# A nanobody against a Caldilinea carrier domain-containing protein

Target, a carrier domain-containing protein from Caldilinea: MQTTTVKLDRDTVVQVILAALRDVLESQGVEELPALDETTRLIGRSAVLDSMGLVTLIVEVEQRLEADYDLVVVLADDRAMSQTRSPFLSVATLADYVMQLAAEQV

Starting nanobody (VHH): QVQLQESGGGLVQPGGSLRLSCAASGSGVEDAFMGWYRQAPGKQREPVAISDSDGSTYYAEPVKGRFTISRDNAQNKVYLQMNSLKPEDTAVYYCWLFNLEYFFQSWGQGTQVTVSS

Folding the sequences together gives this model.
Amino acid sequence: MQTTTVKLDRDTVVQVILAALRDVLESQGVEELPALDETTRLIGRSAVLDSMGLVTLIVEVEQRLEADYDLVVVLADDRAMSQTRSPFLSVATLADYVMQLAAEQV
Amino acid sequence: QVQLQESGGGLVQPGGSLRLSCAASGSGVEDAFMGWYRQAPGKQREPVAISDSDGSTYYAEPVKGRFTISRDNAQNKVYLQMNSLKPEDTAVYYCWLFNLEYFFQSWGQGTQVTVSS
Repeated sequence: MQTTTVKLDRDTVVQVILAALRDVLESQGVEELPALDETTRLIGRSAVLDSMGLVTLIVEVEQRLEADYDLVVVLADDRAMSQTRSPFLSVATLADYVMQLAAEQV
Repeated sequence: QVQLQESGGGLVQPGGSLRLSCAASGSGVEDAFMGWYRQAPGKQREPVAISDSDGSTYYAEPVKGRFTISRDNAQNKVYLQMNSLKPEDTAVYYCWLFNLEYFFQSWGQGTQVTVSS
């Protein structure tokens, strides 16, 4: 069975999310981007995104993972809302959720 | 869930205008984000314009000032007025809906827009 030779690890997922996040913030007109790393918050009082930005980020991450790594994950699913801890708290928790979903597809 | 049906695509000359329409039906439409993404051949699908139910809007940089999104909440429709069209606007345009409360999204089948002499 032919499989992709591109390996998806957590660090790569973090970089995909950070790249998407930077692009979303720039497209919303943010000229001075805050420092972005895996601890960056995505929801709550300290979040770098509003609701429009979060929704846009989710779609962008799904699209980049499929386009660049042939990985189809559904982040926009009610399963995310039933987690004890929201996968959208930070870049790190979102990356962990992507890794969880990827592992389940094998 | 939600069904989305686009209309209004077609062939148009550079500098021309086109209006896309999208009708949404199903549960969770009235409080959802609605909008338009596009995909050109060989490229990733990208956001074009998005409307929140409260009237907030987002436009991608390449279309600011040329495209206008509008929304008819009574009929659950969203429109994209595309003015000053350029060949680089050629793409399949997809209506899109995202309900953040129930955390789901839906896509239309797409409508082709071709800008060519």

The site combines a largely hydrophobic helical face of the target (Met52, Val55, Ile58, Val59) with a neighbouring patch around Ala76, Asp77, Met81 and Phe88. The nanobody covers it with all three binding loops (CDRs) and several framework residues. Numbering is sequential along each chain and follows no antibody scheme.

All structures and binding effects here are computed predictions, not experimental measurements. Each candidate is made from, and compared with, the baseline: the best design so far.

## CDR2 and the Met81 patch

The first candidate changes isoleucine 50 to aspartate in CDR2 and phenylalanine 103 to asparagine in CDR3. Ile50 rests against target Met52. Phe103 lies among target residues including Ile58, Met81 and Phe88, its backbone hydrogen-bonded to those of Asp77 and Asp78. Scoring the pair suggests much poorer binding. No reliable complex emerges. Making two hydrophobic contacts polar is a plausible cause, though their effects cannot be separated.

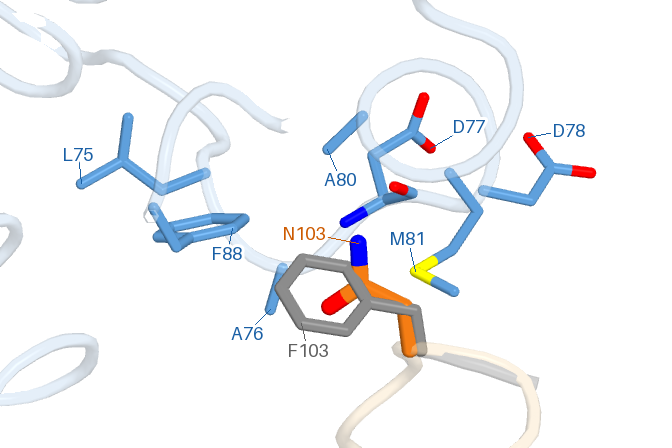
Phenylalanine 103 (gray) to asparagine (orange), overlaid on the earlier pose, with target residues including Asp77, Met81 and Phe88 in blue. Only one of the repeated predictions is pictured each time, with dashes for its possible hydrogen bonds; the text follows the consensus of the predictions, so the two can differ.

The next edit is tyrosine 102 to arginine in CDR3, where the tyrosine only grazes target Asp78. With it, the binder's predicted hold tightens, and Arg102 enters the baseline. The arginine merely brushes target Met81, so contacts do not explain the gain. Its positive charge may suit the nearby target aspartates.

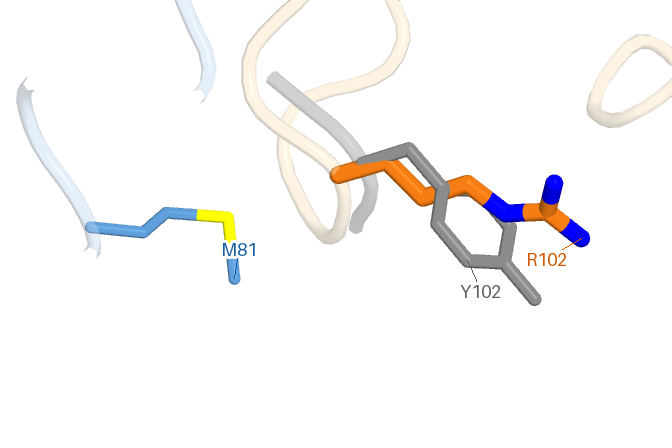
Tyrosine 102 to arginine, beside target Met81.

Phenylalanine 103 to leucine follows. In this baseline, Phe103 meets target Asp77, Ala80, Met81 and Phe88, with a backbone hydrogen bond to Asp77. The variant's modelled engagement likely intensifies, and Leu103 is kept. Leucine retains Met81 and Phe88, and its backbone bonds to both Asp77 and Asp78. A smaller, still hydrophobic side chain may fit this patch more comfortably.

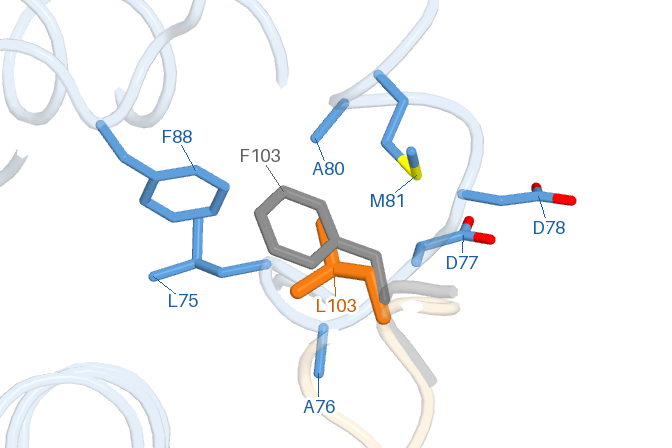
Phenylalanine 103 to leucine, with target Asp77, Asp78, Met81 and Phe88.

## Around target Val55

Phenylalanine 33 to tyrosine adds a hydroxyl to a CDR1 ring that lies against target Ser51, Met52 and Val55. The prediction: likely a poorer binder than the baseline. Tyrosine touches the same three residues, so the cost may come from partly burying a hydroxyl that gains no hydrogen bond to the target.

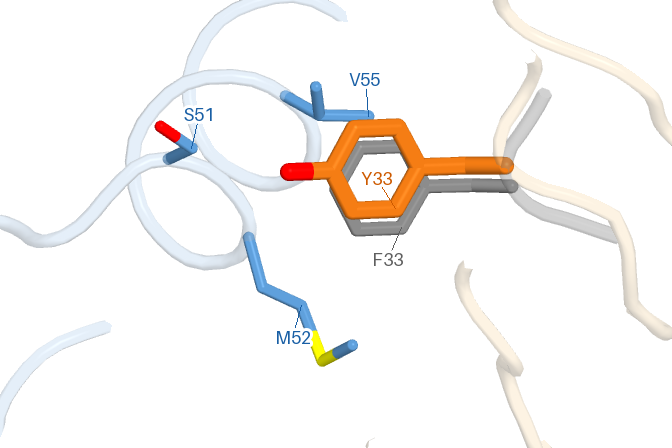
Phenylalanine 33 to tyrosine, with target Ser51, Met52 and Val55.

Phenylalanine 98 to isoleucine replaces a CDR3 ring spanning target Val55, Ile58, Val59 and Ala76. Scoring this edit suggests much poorer binding, and the binder cannot be placed with confidence. Hydrophobicity alone seems insufficient here: a shorter, branched side chain probably cannot cover the same surface.

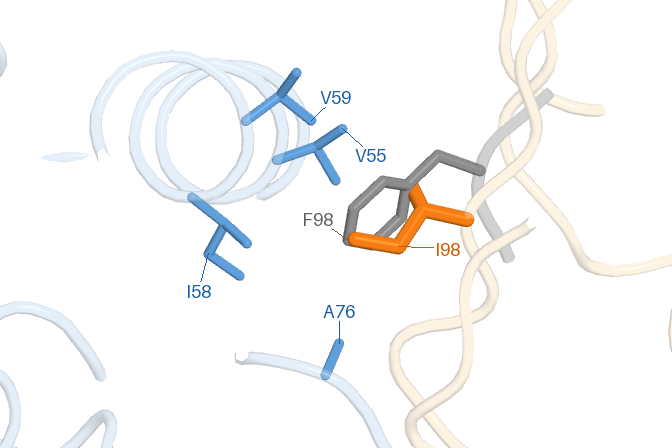
Phenylalanine 98 to isoleucine, with target Val55, Ile58, Val59 and Ala76.

## The CDR2 and CDR3 edges

One candidate combines serine 56 to aspartate in CDR2 with phenylalanine 104 to leucine in CDR3. The old residues skim target Met52 and Ala76, respectively. With both edits, the predicted hold loosens. Those light contacts persist, but binder Leu103 loses its backbone bond to target Asp78. A small loop shift could be responsible, caused by either edit.

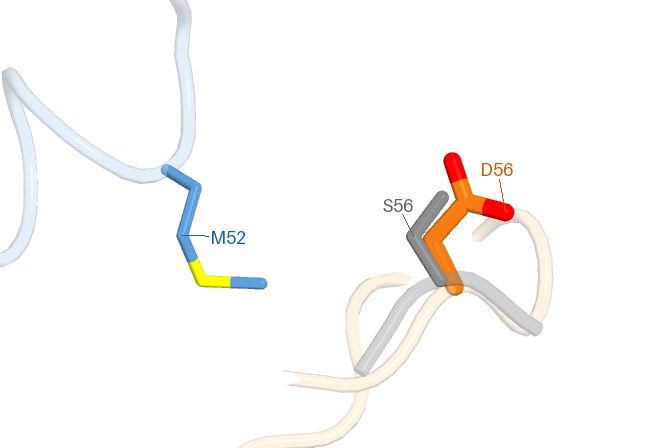
Serine 56 to aspartate, near target Met52.

Aspartate 52 to tryptophan enlarges a CDR2 residue at the fringe of target Ser51 and Met52. This variant's computed engagement likely fades sharply. Despite its size, tryptophan makes only glancing contact with Met52. The contacts say little about why, though aspartate may help shape the binder's own loop.

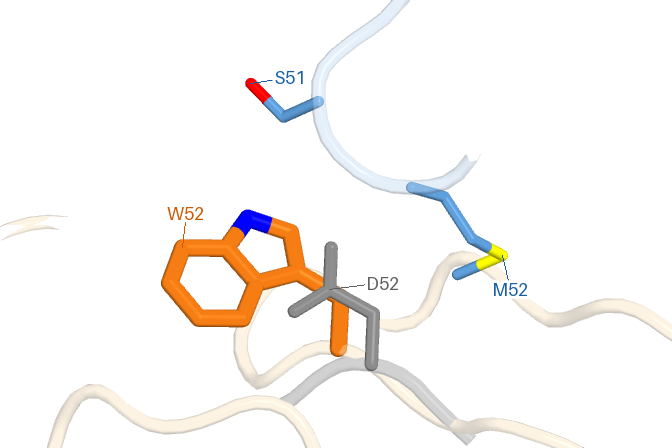
Aspartate 52 to tryptophan, near target Ser51 and Met52.

Arginine 102 to valine removes a charge in light contact with target Asp78 and Met81. The expected result: a poorer binder than the baseline. Valine has the same faint contacts. Arginine's advantage over both valine and tyrosine is consistent with a longer-range attraction to this acidic part of the target.

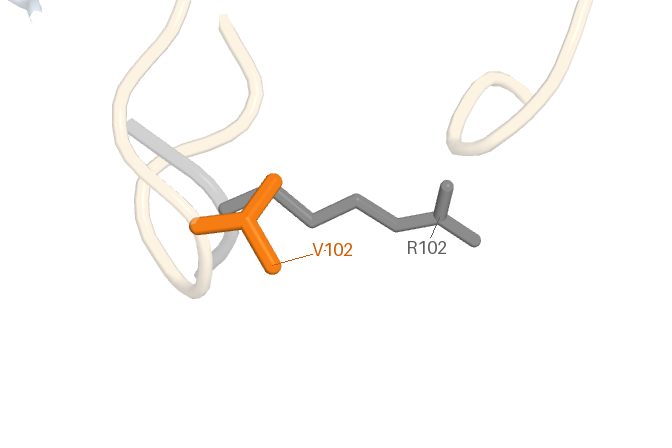
Arginine 102 to valine, with no target residue near enough to draw.

Isoleucine 50 to leucine is paired with glutamate 101 to arginine in CDR3. Ile50 sits against target Met52, while Glu101 just reaches target Met81. Scoring the pair suggests better binding, and both edits join the baseline. The new residues keep the same contacts. Leucine's branching may fit Met52 better, or the charge reversal may favor the acidic target, but neither effect is isolated.

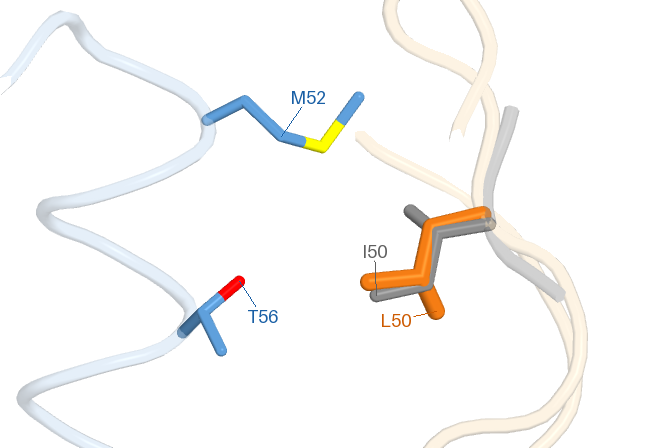
Isoleucine 50 to leucine, with target Met52 and Thr56.

Aspartate 52 to leucine swaps a charged side chain that grazes target Met52 for a hydrophobic one of similar size. With this edit, the modelled hold loosens greatly. Leucine also does no more than graze Met52. Since leucine and tryptophan both fare badly, losing the aspartate probably matters more than the replacement's bulk.

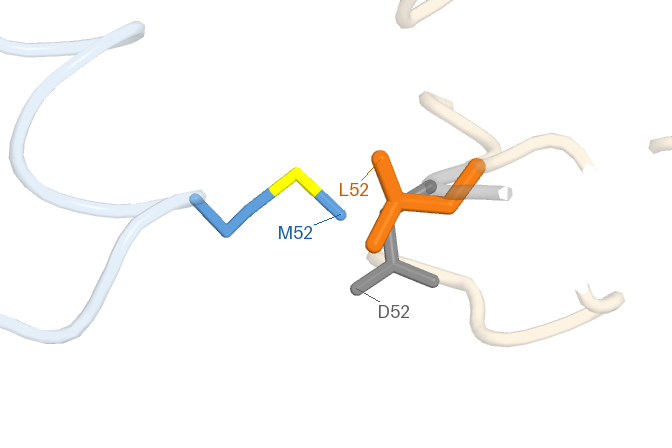
Aspartate 52 to leucine, near target Met52.

## CDR3 and its CDR2 neighbours

Leucine 103 to asparagine alters the residue that nestles against target Met81 and Phe88 and pairs its backbone with Asp77 and Asp78. The variant's predicted engagement likely fades. Asparagine hydrogen-bonds to the target backbone at Leu75 and Asp77 and touches Ala76 and Met81, but the Phe88 contact and Asp78 bond are gone. The new polar bonds apparently do not repay those losses and the cost of taking an amide out of water.

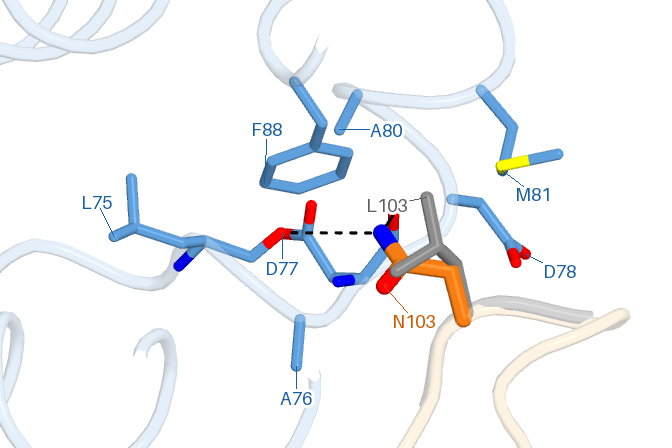
Leucine 103 to asparagine, with target Leu75, Asp77, Met81 and Phe88.

Another candidate carries aspartate 52 to leucine and leucine 103 to histidine. Asp52 lies at the edge of target Met52, while Leu103 holds target Met81, Phe88 and the two backbone bonds. The prediction: likely a far poorer binder than the baseline. No dependable binding arrangement is found. Leu52 is already very costly alone, so this says little about histidine.

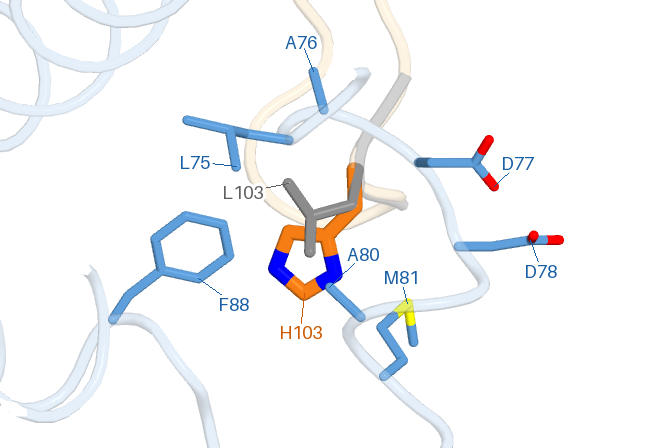
Leucine 103 to histidine, overlaid on the earlier pose, with target Asp77, Met81 and Phe88.

Phenylalanine 98 to tyrosine keeps the ring that covers target Val55, Ile58, Val59 and Ala76 and extends it by a hydroxyl. Scoring this edit suggests much poorer binding, with the binder's placement left uncertain. These nonpolar side chains probably offer the hydroxyl neither room nor a partner. Together with the isoleucine result, this points to a close fit around phenylalanine.

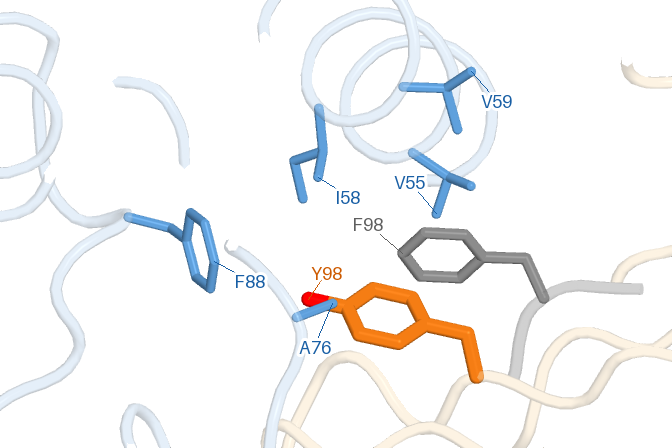
Phenylalanine 98 to tyrosine, with target Val55, Ile58, Val59, Ala76 and Phe88.

Leucine 50 to valine comes with leucine 103 to tyrosine. The first leucine contacts target Met52, the second target Met81 and Phe88. With these edits, the predicted hold loosens greatly. Val50 still meets Met52. Tyr103 touches target Ala80, Met81 and Phe88 and hydrogen-bonds to Ser86, but loses the backbone bond to Asp78. The larger ring may displace the loop, or the shorter valine may cover Met52 less well.

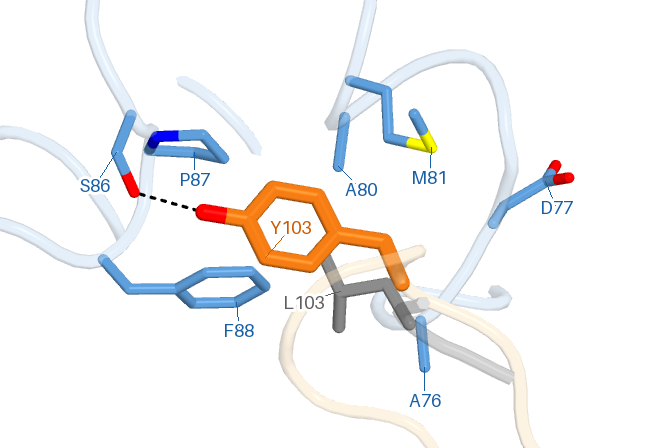
Leucine 103 to tyrosine, with target Ala80, Met81, Ser86 and Phe88.

Arginine 102 to tyrosine and leucine 103 to phenylalanine restore two starting residues. Arg102 brushes target Asp78 and Met81, and Leu103 leans on Met81 and Phe88. This variant's modelled engagement likely fades. Tyr102 stays peripheral. Phe103 keeps both backbone bonds and reaches more target residues, including Ile58 and Ala80, while binder Phe98 loses target Val59. The result agrees with the earlier single edits and suggests that wider contact need not mean a better fit.

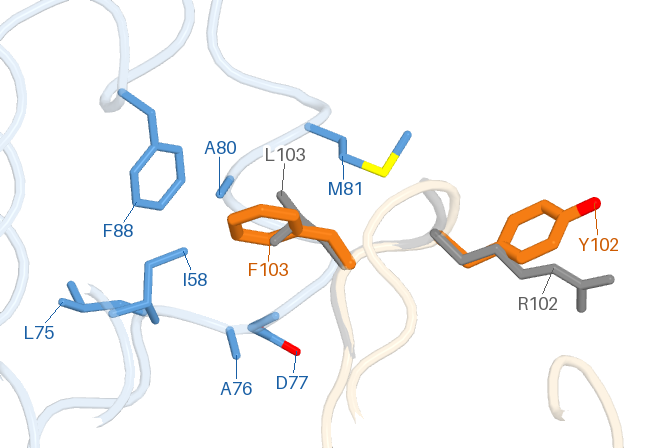
Leucine 103 to phenylalanine and arginine 102 to tyrosine, with target Ile58, Ala80, Met81 and Phe88.

Leucine 103 to asparagine is next combined with glutamine 105 to isoleucine, also in CDR3. Leu103 covers target Met81 and Phe88, while Gln105 hydrogen-bonds to target Glu62 and touches Ala76. The expected result: a far poorer binder than the baseline. The complex cannot be modelled reliably. The drop exceeds that for Asn103 alone, suggesting a further cost from isoleucine, whose side chain cannot bond to Glu62.

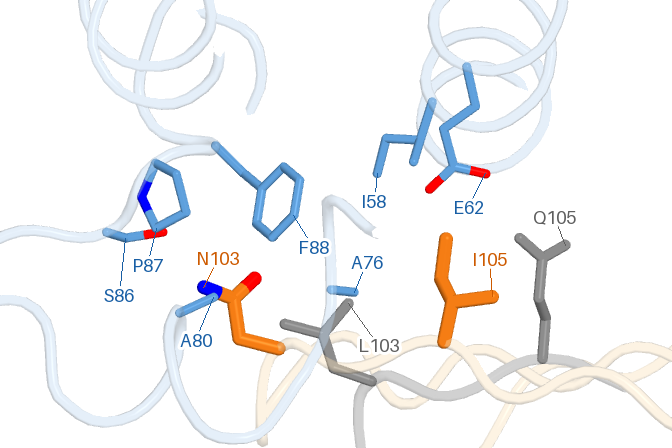
Leucine 103 to asparagine and glutamine 105 to isoleucine, with target Ile58, Glu62, Ala76 and Phe88.

## Around target Met52

Leucine 50 to phenylalanine puts a ring where leucine meets target Met52. Scoring this edit suggests much poorer binding. The ring reaches target Met52, Val55, Thr56 and Val59, and the interface rearranges. Binder Pro47 gains target Val59 and Gln63, and binder Tyr58 trades target Ser27 for Thr56. Binder Tyr37 and Trp96 lose target Val59 and Val55, respectively. The extra bulk appears to lever the nanobody out of its earlier seat.

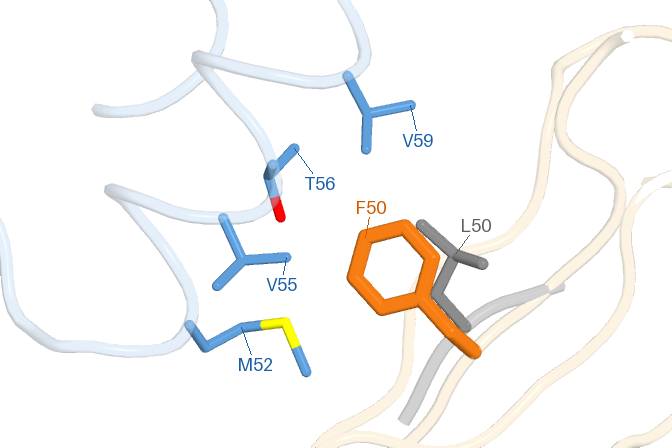
Leucine 50 to phenylalanine, the old binder overlaid on the new pose, with target Met52, Val55, Thr56 and Val59.

Phenylalanine 33 to leucine is paired with serine 56 to lysine. Phe33 lies against target Ser51, Met52 and Val55, and Ser56 skims Met52. With this pair, the computed hold loosens greatly. Leu33 keeps Met52 and Val55 but loses Ser51, while Lys56 forms a salt bridge with target Asp50. Losing the ring may outweigh a salt bridge at the rim, though neither edit is tested alone.

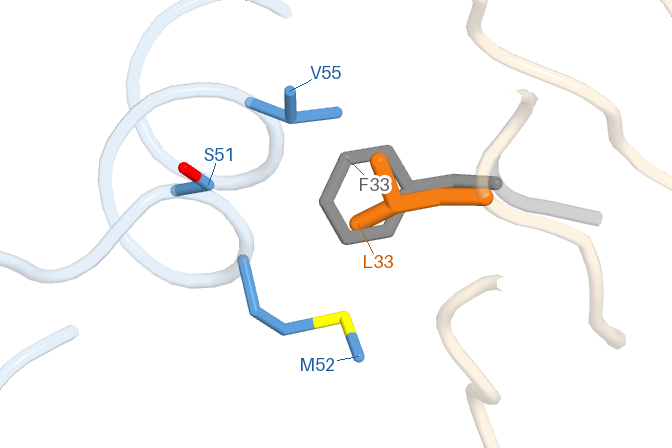
Phenylalanine 33 to leucine, with target Ser51, Met52 and Val55.

## The whole interface

The best design carries isoleucine 50 to leucine, glutamate 101 to arginine, tyrosine 102 to arginine and phenylalanine 103 to leucine. It is predicted to bind far better than the start, and its interface is modelled with confidence.

Its sequence: QVQLQESGGGLVQPGGSLRLSCAASGSGVEDAFMGWYRQAPGKQREPVALSDSDGSTYYAEPVKGRFTISRDNAQNKVYLQMNSLKPEDTAVYYCWLFNLRRLFQSWGQGTQVTVSS

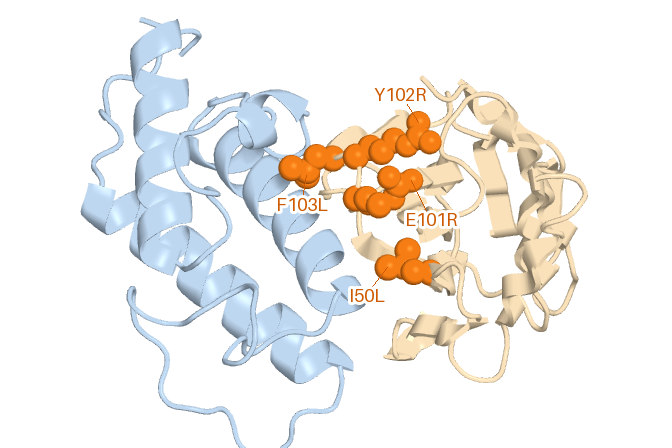
The final complex, with the target pale blue, the binder pale orange and the side chains that differ from the start as orange spheres.

The predictions favor a closely fitted hydrophobic surface over the target's Met52 to Val59 stretch. Binder positions 33 and 98 do best with phenylalanine, without an added hydroxyl, and position 50 suits a medium aliphatic side chain such as leucine. Binder Tyr37, Tyr58, Trp96, Leu100 and Trp107 complete this surface, although no edit tests them.

Against target Met81 and Phe88, the favored residue at binder position 103 is leucine, with its backbone bonded to target Asp77 and Asp78. Around this core, the predictions favor keeping binder Asp52 and probably Gln105, the partner of target Glu62. They also favor arginine at 102 and possibly at 101, which is tested only alongside Leu50.

The changes they disfavor are a ring at binder position 50, hydrophobic replacements at 52, and asparagine or an aromatic ring at 103. Extra contacts, hydrogen bonds or salt bridges are no guarantee of better predicted binding when the existing fit is disturbed.